# An antibody against CKI1, side chain by side chain

On the histidine kinase CKI1 from Arabidopsis thaliana, a helix runs beside a strand to form a chemically varied surface. The helix offers hydrophobic side chains near one end and lysines along its length, while the strand carries acidic and polar groups. The antibody Fv considered here covers this patch, with its light chain at the hydrophobic end and its heavy chain spanning helix and strand. The structures and binding outcomes described here are all computational predictions, not measurements.

Target sequence: RVLVVDDNFISRKVATGKLKKMGVSEVEQCDSGKEALRLVTEGLTQREEQGSVDKLPFDYIFMDCQMPEMDGYEATREIRKVEKSYGVRTPIIAVSGHDPGSEEARETIQAGMDAFLDKSLNQLANVIREIESK

Starting antibody: VH: QVQLVQSGAEVKKPGASVKVSCKASGYTFTSYYMHWVRQAPGQGLEWMGYINPSGGSTKYHQNFKDRVTMTRDTSISTAYMELSRLRSDDTAVYYCARELYSGEYYSAMDVWGQGTTVTVSS VL: DIVMSQSPSSLSASVGDRVTITCKSSQSVLYSSDNKNYLAWYQQKPGKSPKLLIYWASTRESGVPDRFSGSGSGTDFTLTISSLQPEDFATYYCQQYYDYPTFGQGTKLEIK

Modelled complex:
Amino acid sequence: RVLVVDDNFISRKVATGKLKKMGVSEVEQCDSGKEALRLVTEGLTQREEQGSVDKLPFDYIFMDCQMPEMDGYEATREIRKVEKSYGVRTPIIAVSGHDPGSEEARETIQAGMDAFLDKSLNQLANVIREIESK
Amino acid sequence: QVQLVQSGAEVKKPGASVKVSCKASGYTFTSYYMHWVRQAPGQGLEWMGYINPSGGSTKYHQNFKDRVTMTRDTSISTAYMELSRLRSDDTAVYYCARELYSGEYYSAMDVWGQGTTVTVSS
Amino acid sequence: DIVMSQSPSSLSASVGDRVTITCKSSQSVLYSSDNKNYLAWYQQKPGKSPKLLIYWASTRESGVPDRFSGSGSGTDFTLTISSLQPEDFATYYCQQYYDYPTFGQGTKLEIK
């Protein structure tokens, strides 16, 4: 199960289509970092109540970096705080329209994101493979 | 074959609520978002919102946000739209429609239910 | 919301005529990352649900006759029916799906 977080409607839908092509059957979407944090927090709480604390609510999170109010970096930091209490770590992939060498690309690593992917999503399969090899 | 079959026509009084069902068949219900669109008599199409049947998350158009609830029952592949505090201008045909993906590409809405006529009269 | 404006609101035509319907959006529906226009056309006959004709501005849905064609980019779009058939008398809607969906007000195509 995958979460796509982007305030831009069409960006979420395009990402969903590429994930479906790769065989992902369940793609959740949301339009803010605050909503992403809520979904992860609620998912972890429900799994704890059901005794399934070793299961993640999402296998991957694709987090757009630029969003109003709570951006992708802040959302990631808040998610990491919640996850620490449960002893889990969801793979979080930064998604940005900037080239990989930008200061924003470097900040994705500092915020606790696991990889970087530009909005074209051409490297989607490669990025997932790299994360799973670790 | 992909098919959406909706519940029958309803007549309601102002202030009541209506719950319209949309049963999906011929595809994996939880893999595609479901949209709800309405059409008042002699008028155009008005998007109301969507639901992700997998997790039940929703997005509502601002005009309906405080009166509409979209739900689903994955065990019977059925989506629901409930509209409360009905007014006479809520008289319309209500459609469910499946969100299309052609291969990896997001497309429009390819399959529509037959429509459910809701009449609100005092 | 992206506002969709259709023109004309109605028209009368005869079987065999070439018909053009236009649709304008209040902002571009072209997505630069994939270079696609997120614009669809639907046909609706009285008492029936809408039927998808065209998506991505110019791609015909499966089973749609080739007399239906779509063109345009960005904010200005056109549906053309090259030779009207009796079954083509209906109301036509454009719809953008670049953002939360909105529809044009419709164009009613009537027998002359």
């Amino acid at each position: 199960r995958v979460l796509v977080v982007d305030d831009n409607f069409i960006s979420r839908k395009v990402a969903t289509g590429k994930l479906k092509k790769m065989g992902v059957s369940e793609v959740e979407q949301c339009d803010s970092g605050k909503e992403a944090l809520r979904l992860v927090t609620e998912g972890l709480t429900q799994r704890e109540e059901q005794g399934s604390v070793d299961k993640l609510p999402f296998d991957y999170i694709f987090m757009d970096c630029q969003m109003p109010e709570m951006d992708g970096y802040e959302a990631t930091r808040e998610i990491r705080k919640v996850e620490k209490s449960y002893g889990v770590r969801t793979p979080i992939i930064a998604v940005s329209g900037h080239d990989p060498g930008s200061e924003e690309a470097r900040e994705t690593i500092q915020a606790g994101m696991d990889a970087f992917l530009d909005k074209s999503l051409n490297q989607l399969a490669n990025v997932i493979r790299e994360i799973e090899s670790k | 074959q992909v098919q959406l079959v909706q519940s029958g026509a309803e007549v309601k009084k102002p202030g009541a609520s209506v719950k319209v069902s949309c049963k999906a068949s011929g595809y994996t219900f939880t893999s595609y978002y479901m949209h709800w669109v309405r059409q008042a008599p002699g008028q155009g199409l008005e998007w109301m919102g969507y639901i992700n049947p997998s997790g039940g998350s929703t997005k509502y158009h601002q005009n309906f946000k405080d009166r509409v609830t979209m739900t689903r029952d994955t065990s019977i592949s059925t989506a629901y739209m409930e509209l409360s505090r009905l007014r006479s201008d809520d008289t319309a045909v209500y459609y469910c429609a499946r969100e299309l993906y052609s291969g990896e590409y997001y497309s429009a809405m390819d399959v529509w239910g037959q429509g459910t006529t809701v009449t609100v009269s005092s | 919301d992206i506002v969709m404006s259709q023109s004309p609101s109605s028209l009368s035509a005869s079987v065999g005529d070439r018909v053009t319907i236009t649709c304008k959006s209040s902002q571009s529906v072209l997505y630069s990352s994939d270079n696609k226009n997120y614009l669809a056309w639907y046909q609706q006959k009285p008492g029936k649900s809408p039927k998808l004709l065209i998506y991505w501005a110019s791609t015909r849905e499966s089973g749609v006759p080739d007399r239906f064609s779509g063109s345009g980019s960005g904010t200005d779009f056109t549906l053309t029916i090259s030779s009207l058939q009796p079954e083509d008398f209906a109301t036509y809607y454009c719809q953008q799906y670049y953002d939360y969906p909105t529809f044009g007000q419709g164009t009613k195509l009537e027998i002359k």

Residues are numbered sequentially along each chain, not by an antibody scheme. Each variant is built from, and compared with, the best design so far, called the reference.

## Along the target helix

The first replacement is light-chain Tyr38→Val, in CDR-L1, where the tyrosine rests against target Ile10. Predicted affinity decreases sharply, and the starting design remains the reference. The variant cannot be placed reliably on the target, so its contacts are unknown. Valine may simply be too short to cover Ile10 as the ring does.

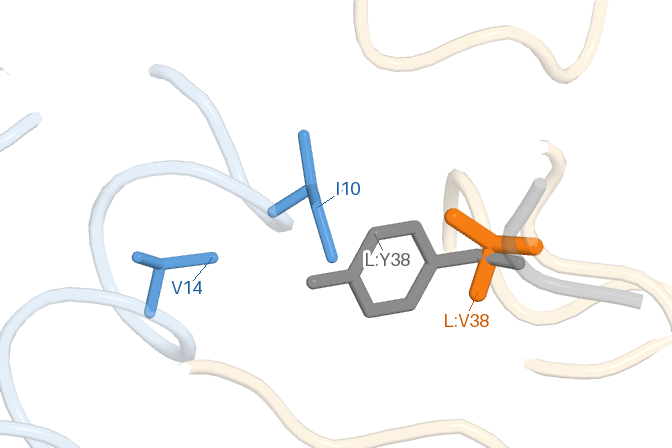
Light-chain Tyr38→Val, with the old side chain in gray, the new one in orange, and target Ile10 and Val14 in blue. In every panel, a dashed line is a polar contact in that particular model; the text follows the consensus of the predictions, so the two can differ.

Heavy-chain Glu104→Asp shortens an acidic CDR-H3 residue that lies against target Lys21. Predicted affinity increases slightly, making this the reference. Aspartate keeps the Lys21 contact, so the contacts do not explain the gain, though a shorter side chain may have less freedom to lose on binding.

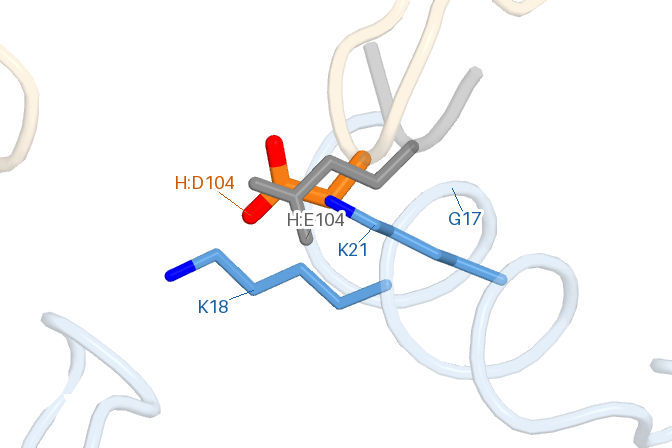
Heavy-chain Glu104→Asp beside target Gly17, Lys18 and Lys21.

The next variant pairs heavy-chain Asp104→Glu, at that Lys21 contact, with light-chain Pro101→Tyr in CDR-L3, where proline only grazes target Phe9. Predicted affinity is essentially unchanged, and neither replacement is kept. Glutamate forms a salt bridge with Lys21, while the tyrosine packs against Phe9 and hydrogen-bonds to target Lys13. Losses elsewhere, including the bond from heavy-chain Ser57 to target Glu28, may offset these additions.

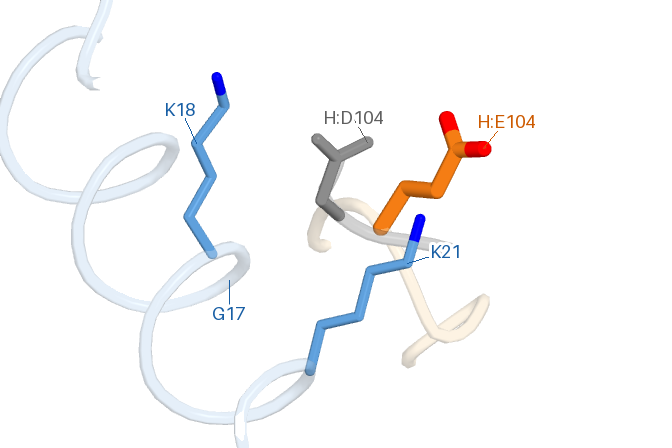
Heavy-chain Asp104→Glu with target Gly17, Lys18 and Lys21.

## The strand and the heavy-chain loops

Heavy-chain Thr30→Lys, Leu100→Gly and Tyr105→Thr arrive together, the first in CDR-H1 and the others in CDR-H3. None of the old residues touches the target consistently. Predicted affinity increases, and all three enter the reference.

Lys30 forms a salt bridge with target Glu26, Thr105 brushes target Val14 and Gly17, and Gly100 makes no lasting contact. Heavy-chain Asp104 also gains a salt bridge and a backbone hydrogen bond with target Lys18. Charge pairing and a resettled loop are both plausible causes, but no single replacement can take the credit.

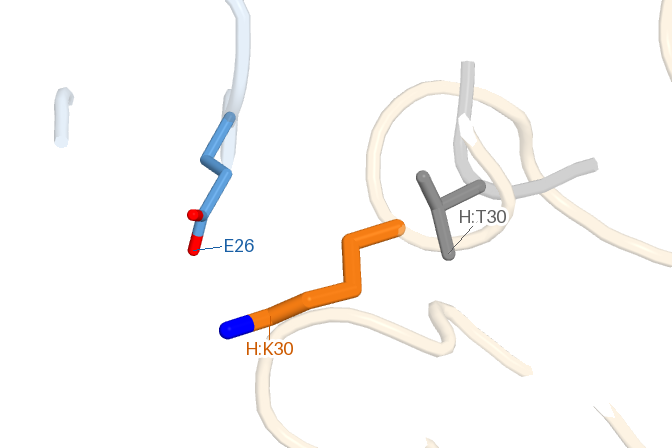
Heavy-chain Thr30→Lys next to target Glu26.

Another variant combines heavy-chain Ser31→Asp and Asn52→Lys with light-chain Tyr97→Met. Ser31 hydrogen-bonds to the backbone of target Ser25 and, through its own backbone, to target Lys20. Asn52 bonds to target Glu28 and the Val27 backbone, while Tyr97 skims target Phe9 and Ile10.

Predicted affinity decreases, so the reference stands. Lys52 makes a salt bridge with Glu28 but gives up the Val27 bond, Asp31 hardly reaches Lys20, and Met97 only grazes Phe9. A new charge pair may be a poor trade for bonds to the target backbone, although the three effects cannot be separated.

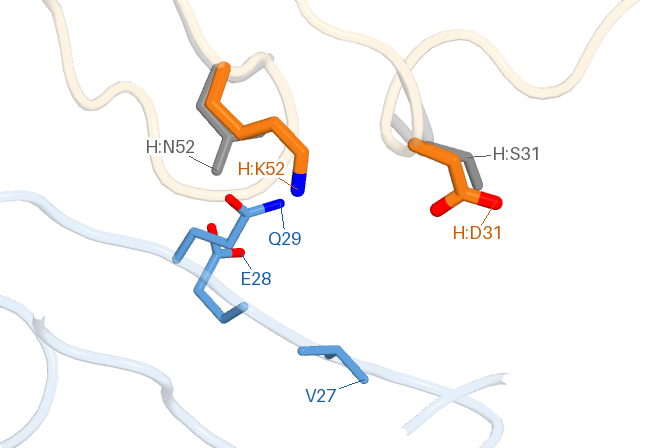
Heavy-chain Asn52→Lys and Ser31→Asp with target Val27, Glu28 and Gln29, the old binder overlaid on the new pose.

Heavy-chain Met109→Phe and Val111→Ile alter CDR-H3 residues that have no regular contact with CKI1. Predicted affinity holds about level, and the pair is set aside. Neither new side chain engages the target, and both preserve the hydrophobic character of their positions.

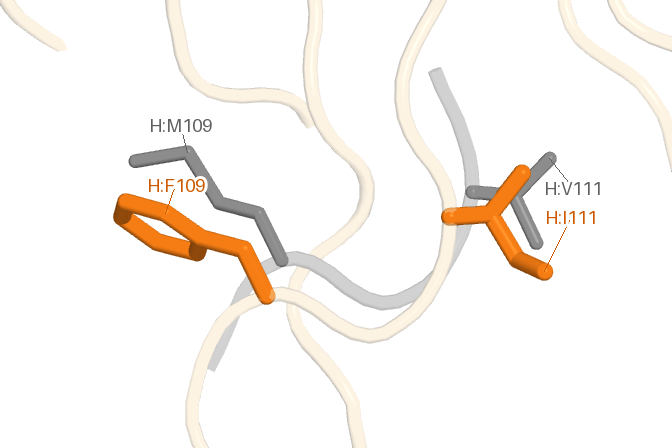
Heavy-chain Met109→Phe and Val111→Ile, with no target residue near enough to draw.

Heavy-chain Ser31→Asp now accompanies heavy-chain Tyr50→Trp. The serine bonds to target Lys20 and Ser25, and the CDR-H2 tyrosine lightly touches target Phe9, Arg12 and Lys13. The result is a decrease in predicted affinity, and neither is retained. Tryptophan packs against Phe9 and Lys13, but Asp31 lacks the Ser25 bond, and heavy-chain Ser54 loses its bond to target Glu26. Both losses also occur in the earlier Asp31 variant, which casts suspicion on the shared replacement.

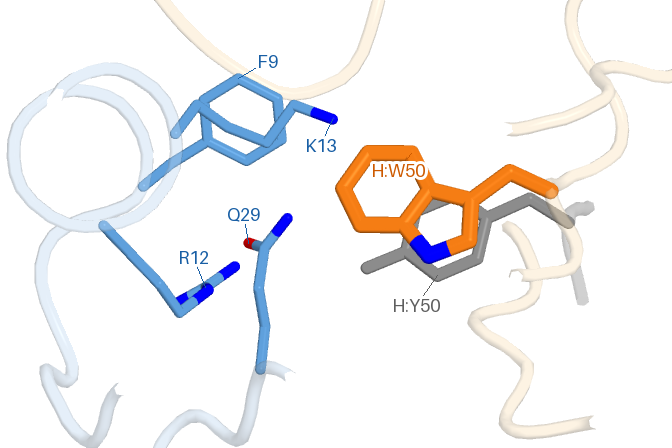
Heavy-chain Tyr50→Trp among target Phe9, Arg12, Lys13 and Gln29.

## The base of CDR-H3

Heavy-chain Val111→Ile is tested alone, at a position without steady target contact. Predicted affinity hardly moves, and valine stays. Isoleucine does not engage the target either. Farther along the loop, Asp104 switches its salt bridge from target Lys18 to Lys21, apparently an even exchange.

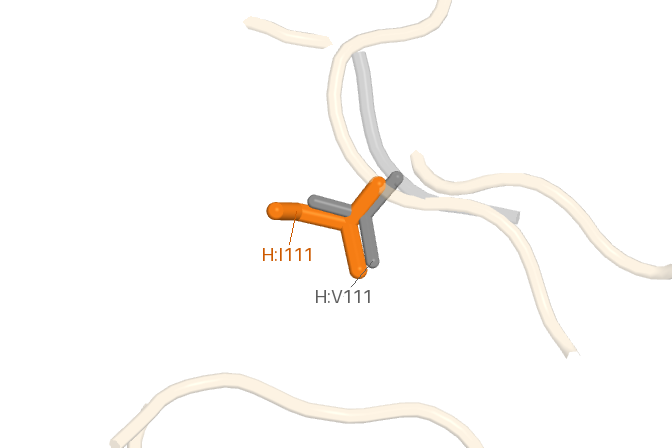
Heavy-chain Val111→Ile, with no target residue in drawing range.

Heavy-chain Met109→Phe is also tested alone, replacing a methionine that sits off the interface. This time predicted affinity increases slightly, and Phe109 joins the reference. It makes no consistent target contact, so the contacts offer no explanation. The ring might support the loop from within, but the benefit is small enough to go unseen alongside Ile111.

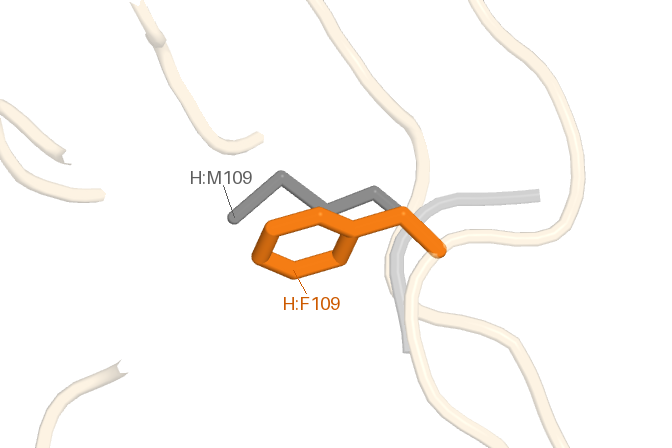
Heavy-chain Met109→Phe, with no target residue close enough to show.

## Polar contacts and the hydrophobic patch

Heavy-chain Tyr33→Thr and light-chain Tyr31→Thr remove rings from different parts of the interface. Tyr33 lies against target Gln29 and bonds to the backbones of Val27 and Gln29. Tyr31 covers target Ile10 and Val14 and bonds to Ser11.

Predicted affinity decreases, and both tyrosines stay. Thr33 hydrogen-bonds to Gln29 without those backbone contacts, and Thr31 retains only Ile10. Threonine has a hydroxyl too, but probably lacks the reach and surface needed at one or both sites.

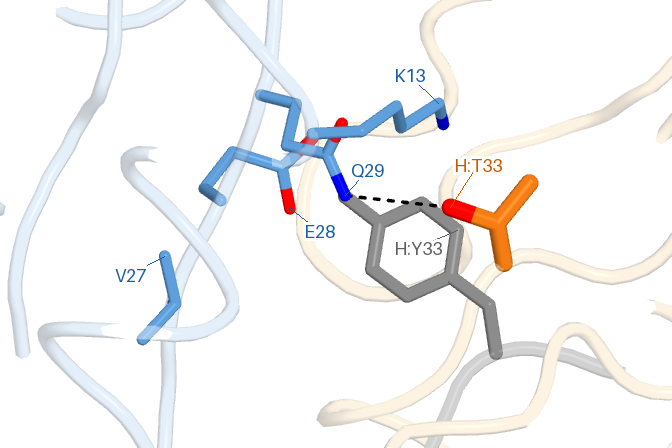
Heavy-chain Tyr33→Thr near target Lys13, Val27, Glu28 and Gln29.

Light-chain Tyr100→Trp comes with heavy-chain Val111→Ile. The tyrosine contacts target Phe9 and hydrogen-bonds to Arg12, while the valine has no target partner. There is no clear change in predicted affinity, and the reference is retained. Tryptophan keeps the Phe9 packing without the Arg12 bond, suggesting that aromatic surface matters more here than the hydroxyl.

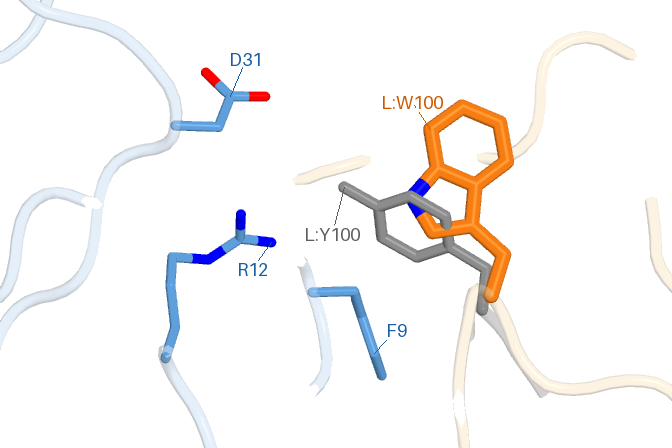
Light-chain Tyr100→Trp with target Phe9, Arg12 and Asp31.

Heavy-chain Ser31→Asp next appears by itself, changing the residue that bonds to target Lys20 and the Ser25 backbone. Predicted affinity decreases steeply, and serine is kept. The backbone bond to Lys20 survives, but the Ser25 bond disappears, as does the salt bridge between heavy-chain Lys30 and target Glu26.

An acid might seem attractive near Lys20, yet charged aspartate cannot donate a side-chain hydrogen bond as serine can, and it may be repelled by Glu26. That reading fits all three Asp31 variants, each of which loses the Ser25 bond.

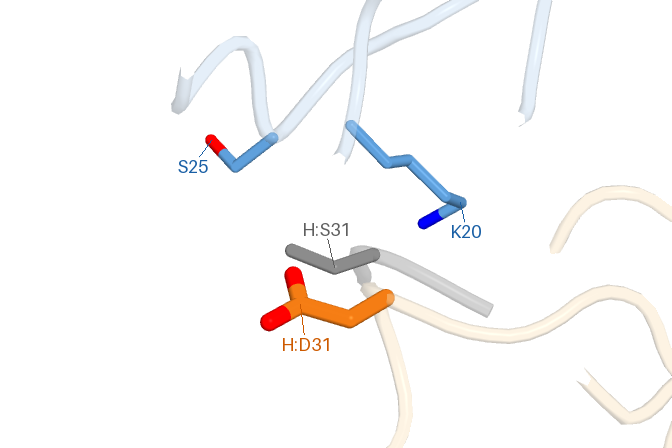
Heavy-chain Ser31→Asp beside target Lys20 and Ser25.

## Where the CDR3 loops meet the helix

Heavy-chain Thr105→Tyr is combined with light-chain Pro101→Tyr. Both old residues make only glancing contact, threonine with target Val14 and Gly17, and proline with target Phe9. Predicted affinity stays much the same, so the pair is not adopted. Tyr105 leans on target Lys18 and light-chain Tyr101 on Phe9, but heavy-chain Asp104 loses its backbone bond to Lys18. The added packing may come at the expense of the loop's existing fit.

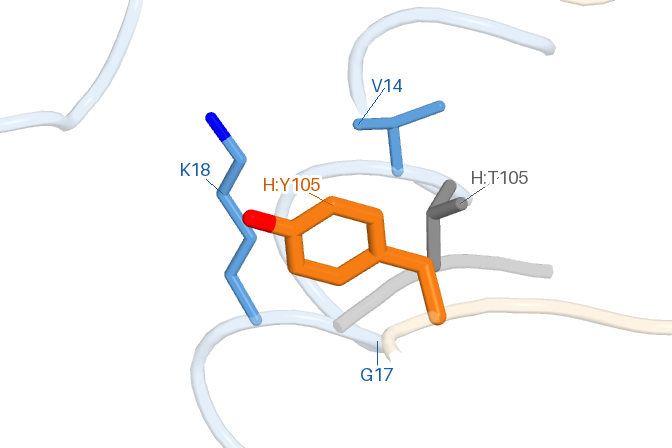
Heavy-chain Thr105→Tyr alongside target Val14, Gly17 and Lys18.

Light-chain Pro101→Tyr alone changes the proline at the edge of target Phe9. A slight increase in predicted affinity makes this the reference. The ring packs against Phe9 and the residue hydrogen-bonds to target Lys13, a sensible match for neighboring aromatic and charged groups. Some contacts are lost, including that of heavy-chain Ser31 with target Ser25. The net benefit seems small enough for the accompanying replacements to have masked it earlier.

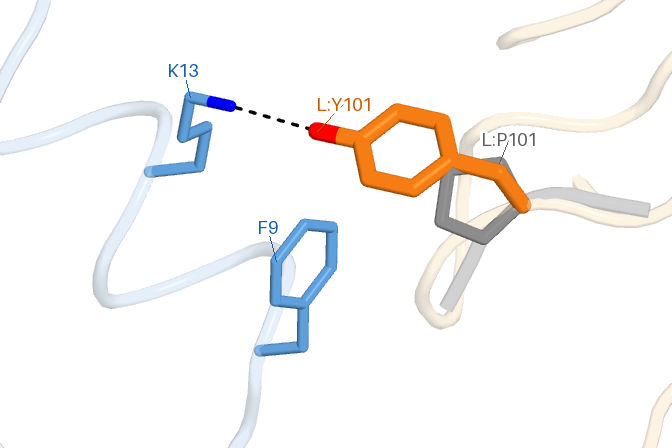
Light-chain Pro101→Tyr with target Phe9 and Lys13.

On the other chain, heavy-chain Tyr101→Trp enlarges a residue that lies over target Gly17 and Lys20 and bonds to the backbones of Gly17 and Lys21. Predicted affinity decreases, leaving tyrosine in place. Tryptophan covers target Thr16, Gly17 and Lys20 but makes neither backbone bond, and heavy-chain Tyr106 loses its packing against Thr16 and Gly17. The larger ring probably crowds its neighbor while sacrificing tyrosine's polar fit.

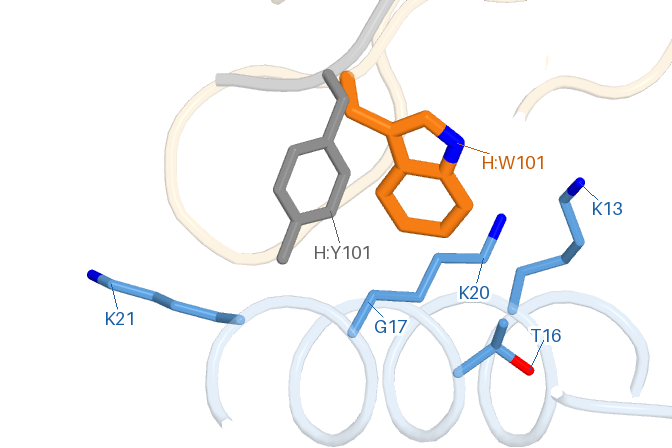
Heavy-chain Tyr101→Trp near target Thr16, Gly17, Lys20 and Lys21.

Heavy-chain Asp104→Tyr and light-chain Tyr31→Thr act at opposite ends of the helix. Asp104 touches target Lys18 and Lys21, holding Lys18 through a salt bridge and a backbone bond, while Tyr31 engages target Ile10, Ser11 and Val14. A large decrease in predicted affinity follows, and both are discarded. No dependable pose emerges, so the new contacts cannot be read. Losing a charge pair and an aromatic contact together may loosen both ends, but each replacement's share is unknown.

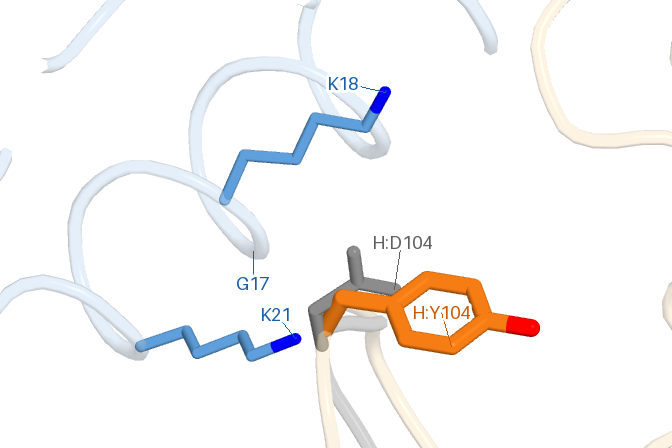
Heavy-chain Asp104→Tyr with target Gly17, Lys18 and Lys21.

Heavy-chain Ser102→Thr and Val111→Ile, both at positions without regular target contact, accompany light-chain Tyr101→Pro, where tyrosine engages target Phe9 and Lys13. Predicted affinity is about unchanged, and the reference stands. Thr102 and Ile111 stay off the target, while proline only skims Phe9 and loses the Lys13 bond. Regained strand contacts, such as heavy-chain Asn52 with target Glu28, may compensate, consistent with a modest role for this tyrosine.

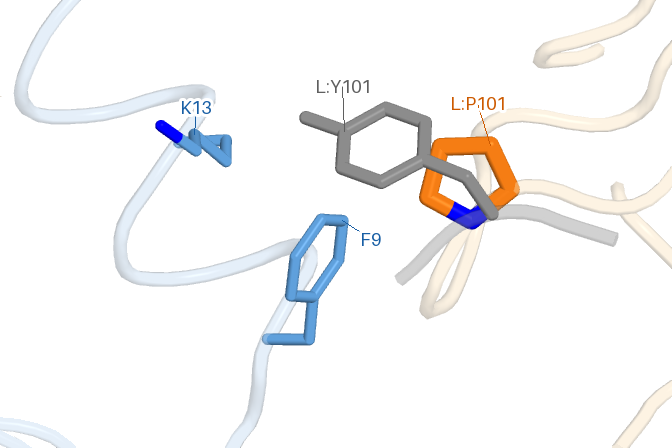
Light-chain Tyr101→Pro beside target Phe9 and Lys13.

## The whole interface

The best design overall carries heavy-chain Thr30→Lys, Leu100→Gly, Glu104→Asp, Tyr105→Thr and Met109→Phe, plus light-chain Pro101→Tyr. Together they greatly increase predicted affinity over the starting antibody.

Final antibody: VH: QVQLVQSGAEVKKPGASVKVSCKASGYTFKSYYMHWVRQAPGQGLEWMGYINPSGGSTKYHQNFKDRVTMTRDTSISTAYMELSRLRSDDTAVYYCAREGYSGDTYSAFDVWGQGTTVTVSS VL: DIVMSQSPSSLSASVGDRVTITCKSSQSVLYSSDNKNYLAWYQQKPGKSPKLLIYWASTRESGVPDRFSGSGSGTDFTLTISSLQPEDFATYYCQQYYDYYTFGQGTKLEIK

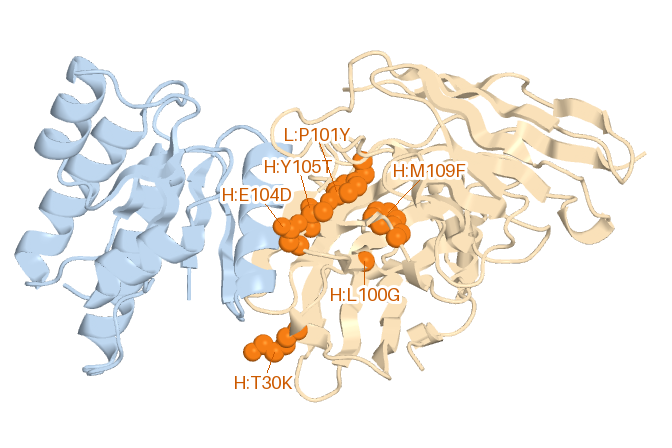
The final complex, with the target in pale blue, the antibody in pale orange, and side chains that differ from the start as orange spheres.

At the hydrophobic end of the helix, the predictions favor aromatic side chains: light-chain Tyr31, Tyr38 and Tyr98 around target Ile10, and light-chain Tyr100 and Tyr101 against target Phe9, with tryptophan tolerated at position 100. Farther along, heavy-chain Tyr101 and Tyr106 cover target Gly17, and acids meet the lysines. Heavy-chain Glu99 pairs with target Lys13, and heavy-chain Asp104, slightly preferred over glutamate, pairs with target Lys18.

Around the strand, the predictions favor well-placed polar groups. Heavy-chain Ser31, Tyr33 and Asn52 bond to target Lys20, Gln29 and Val27 respectively, and heavy-chain Lys59 pairs with target Asp31. Heavy-chain Lys30, Gly100 and Thr105 are supported only as a group, and the Lys30 salt bridge is not among the final design's main contacts.

The predictions argue against aspartate at heavy-chain 31, tryptophan at heavy-chain 101 and valine at light-chain 38. Less directly, they discourage shrinking heavy-chain Tyr33 or light-chain Tyr31, or removing the acid at heavy-chain 104. On this surface, extra bulk or charge appears useful only when it also suits the neighboring residues.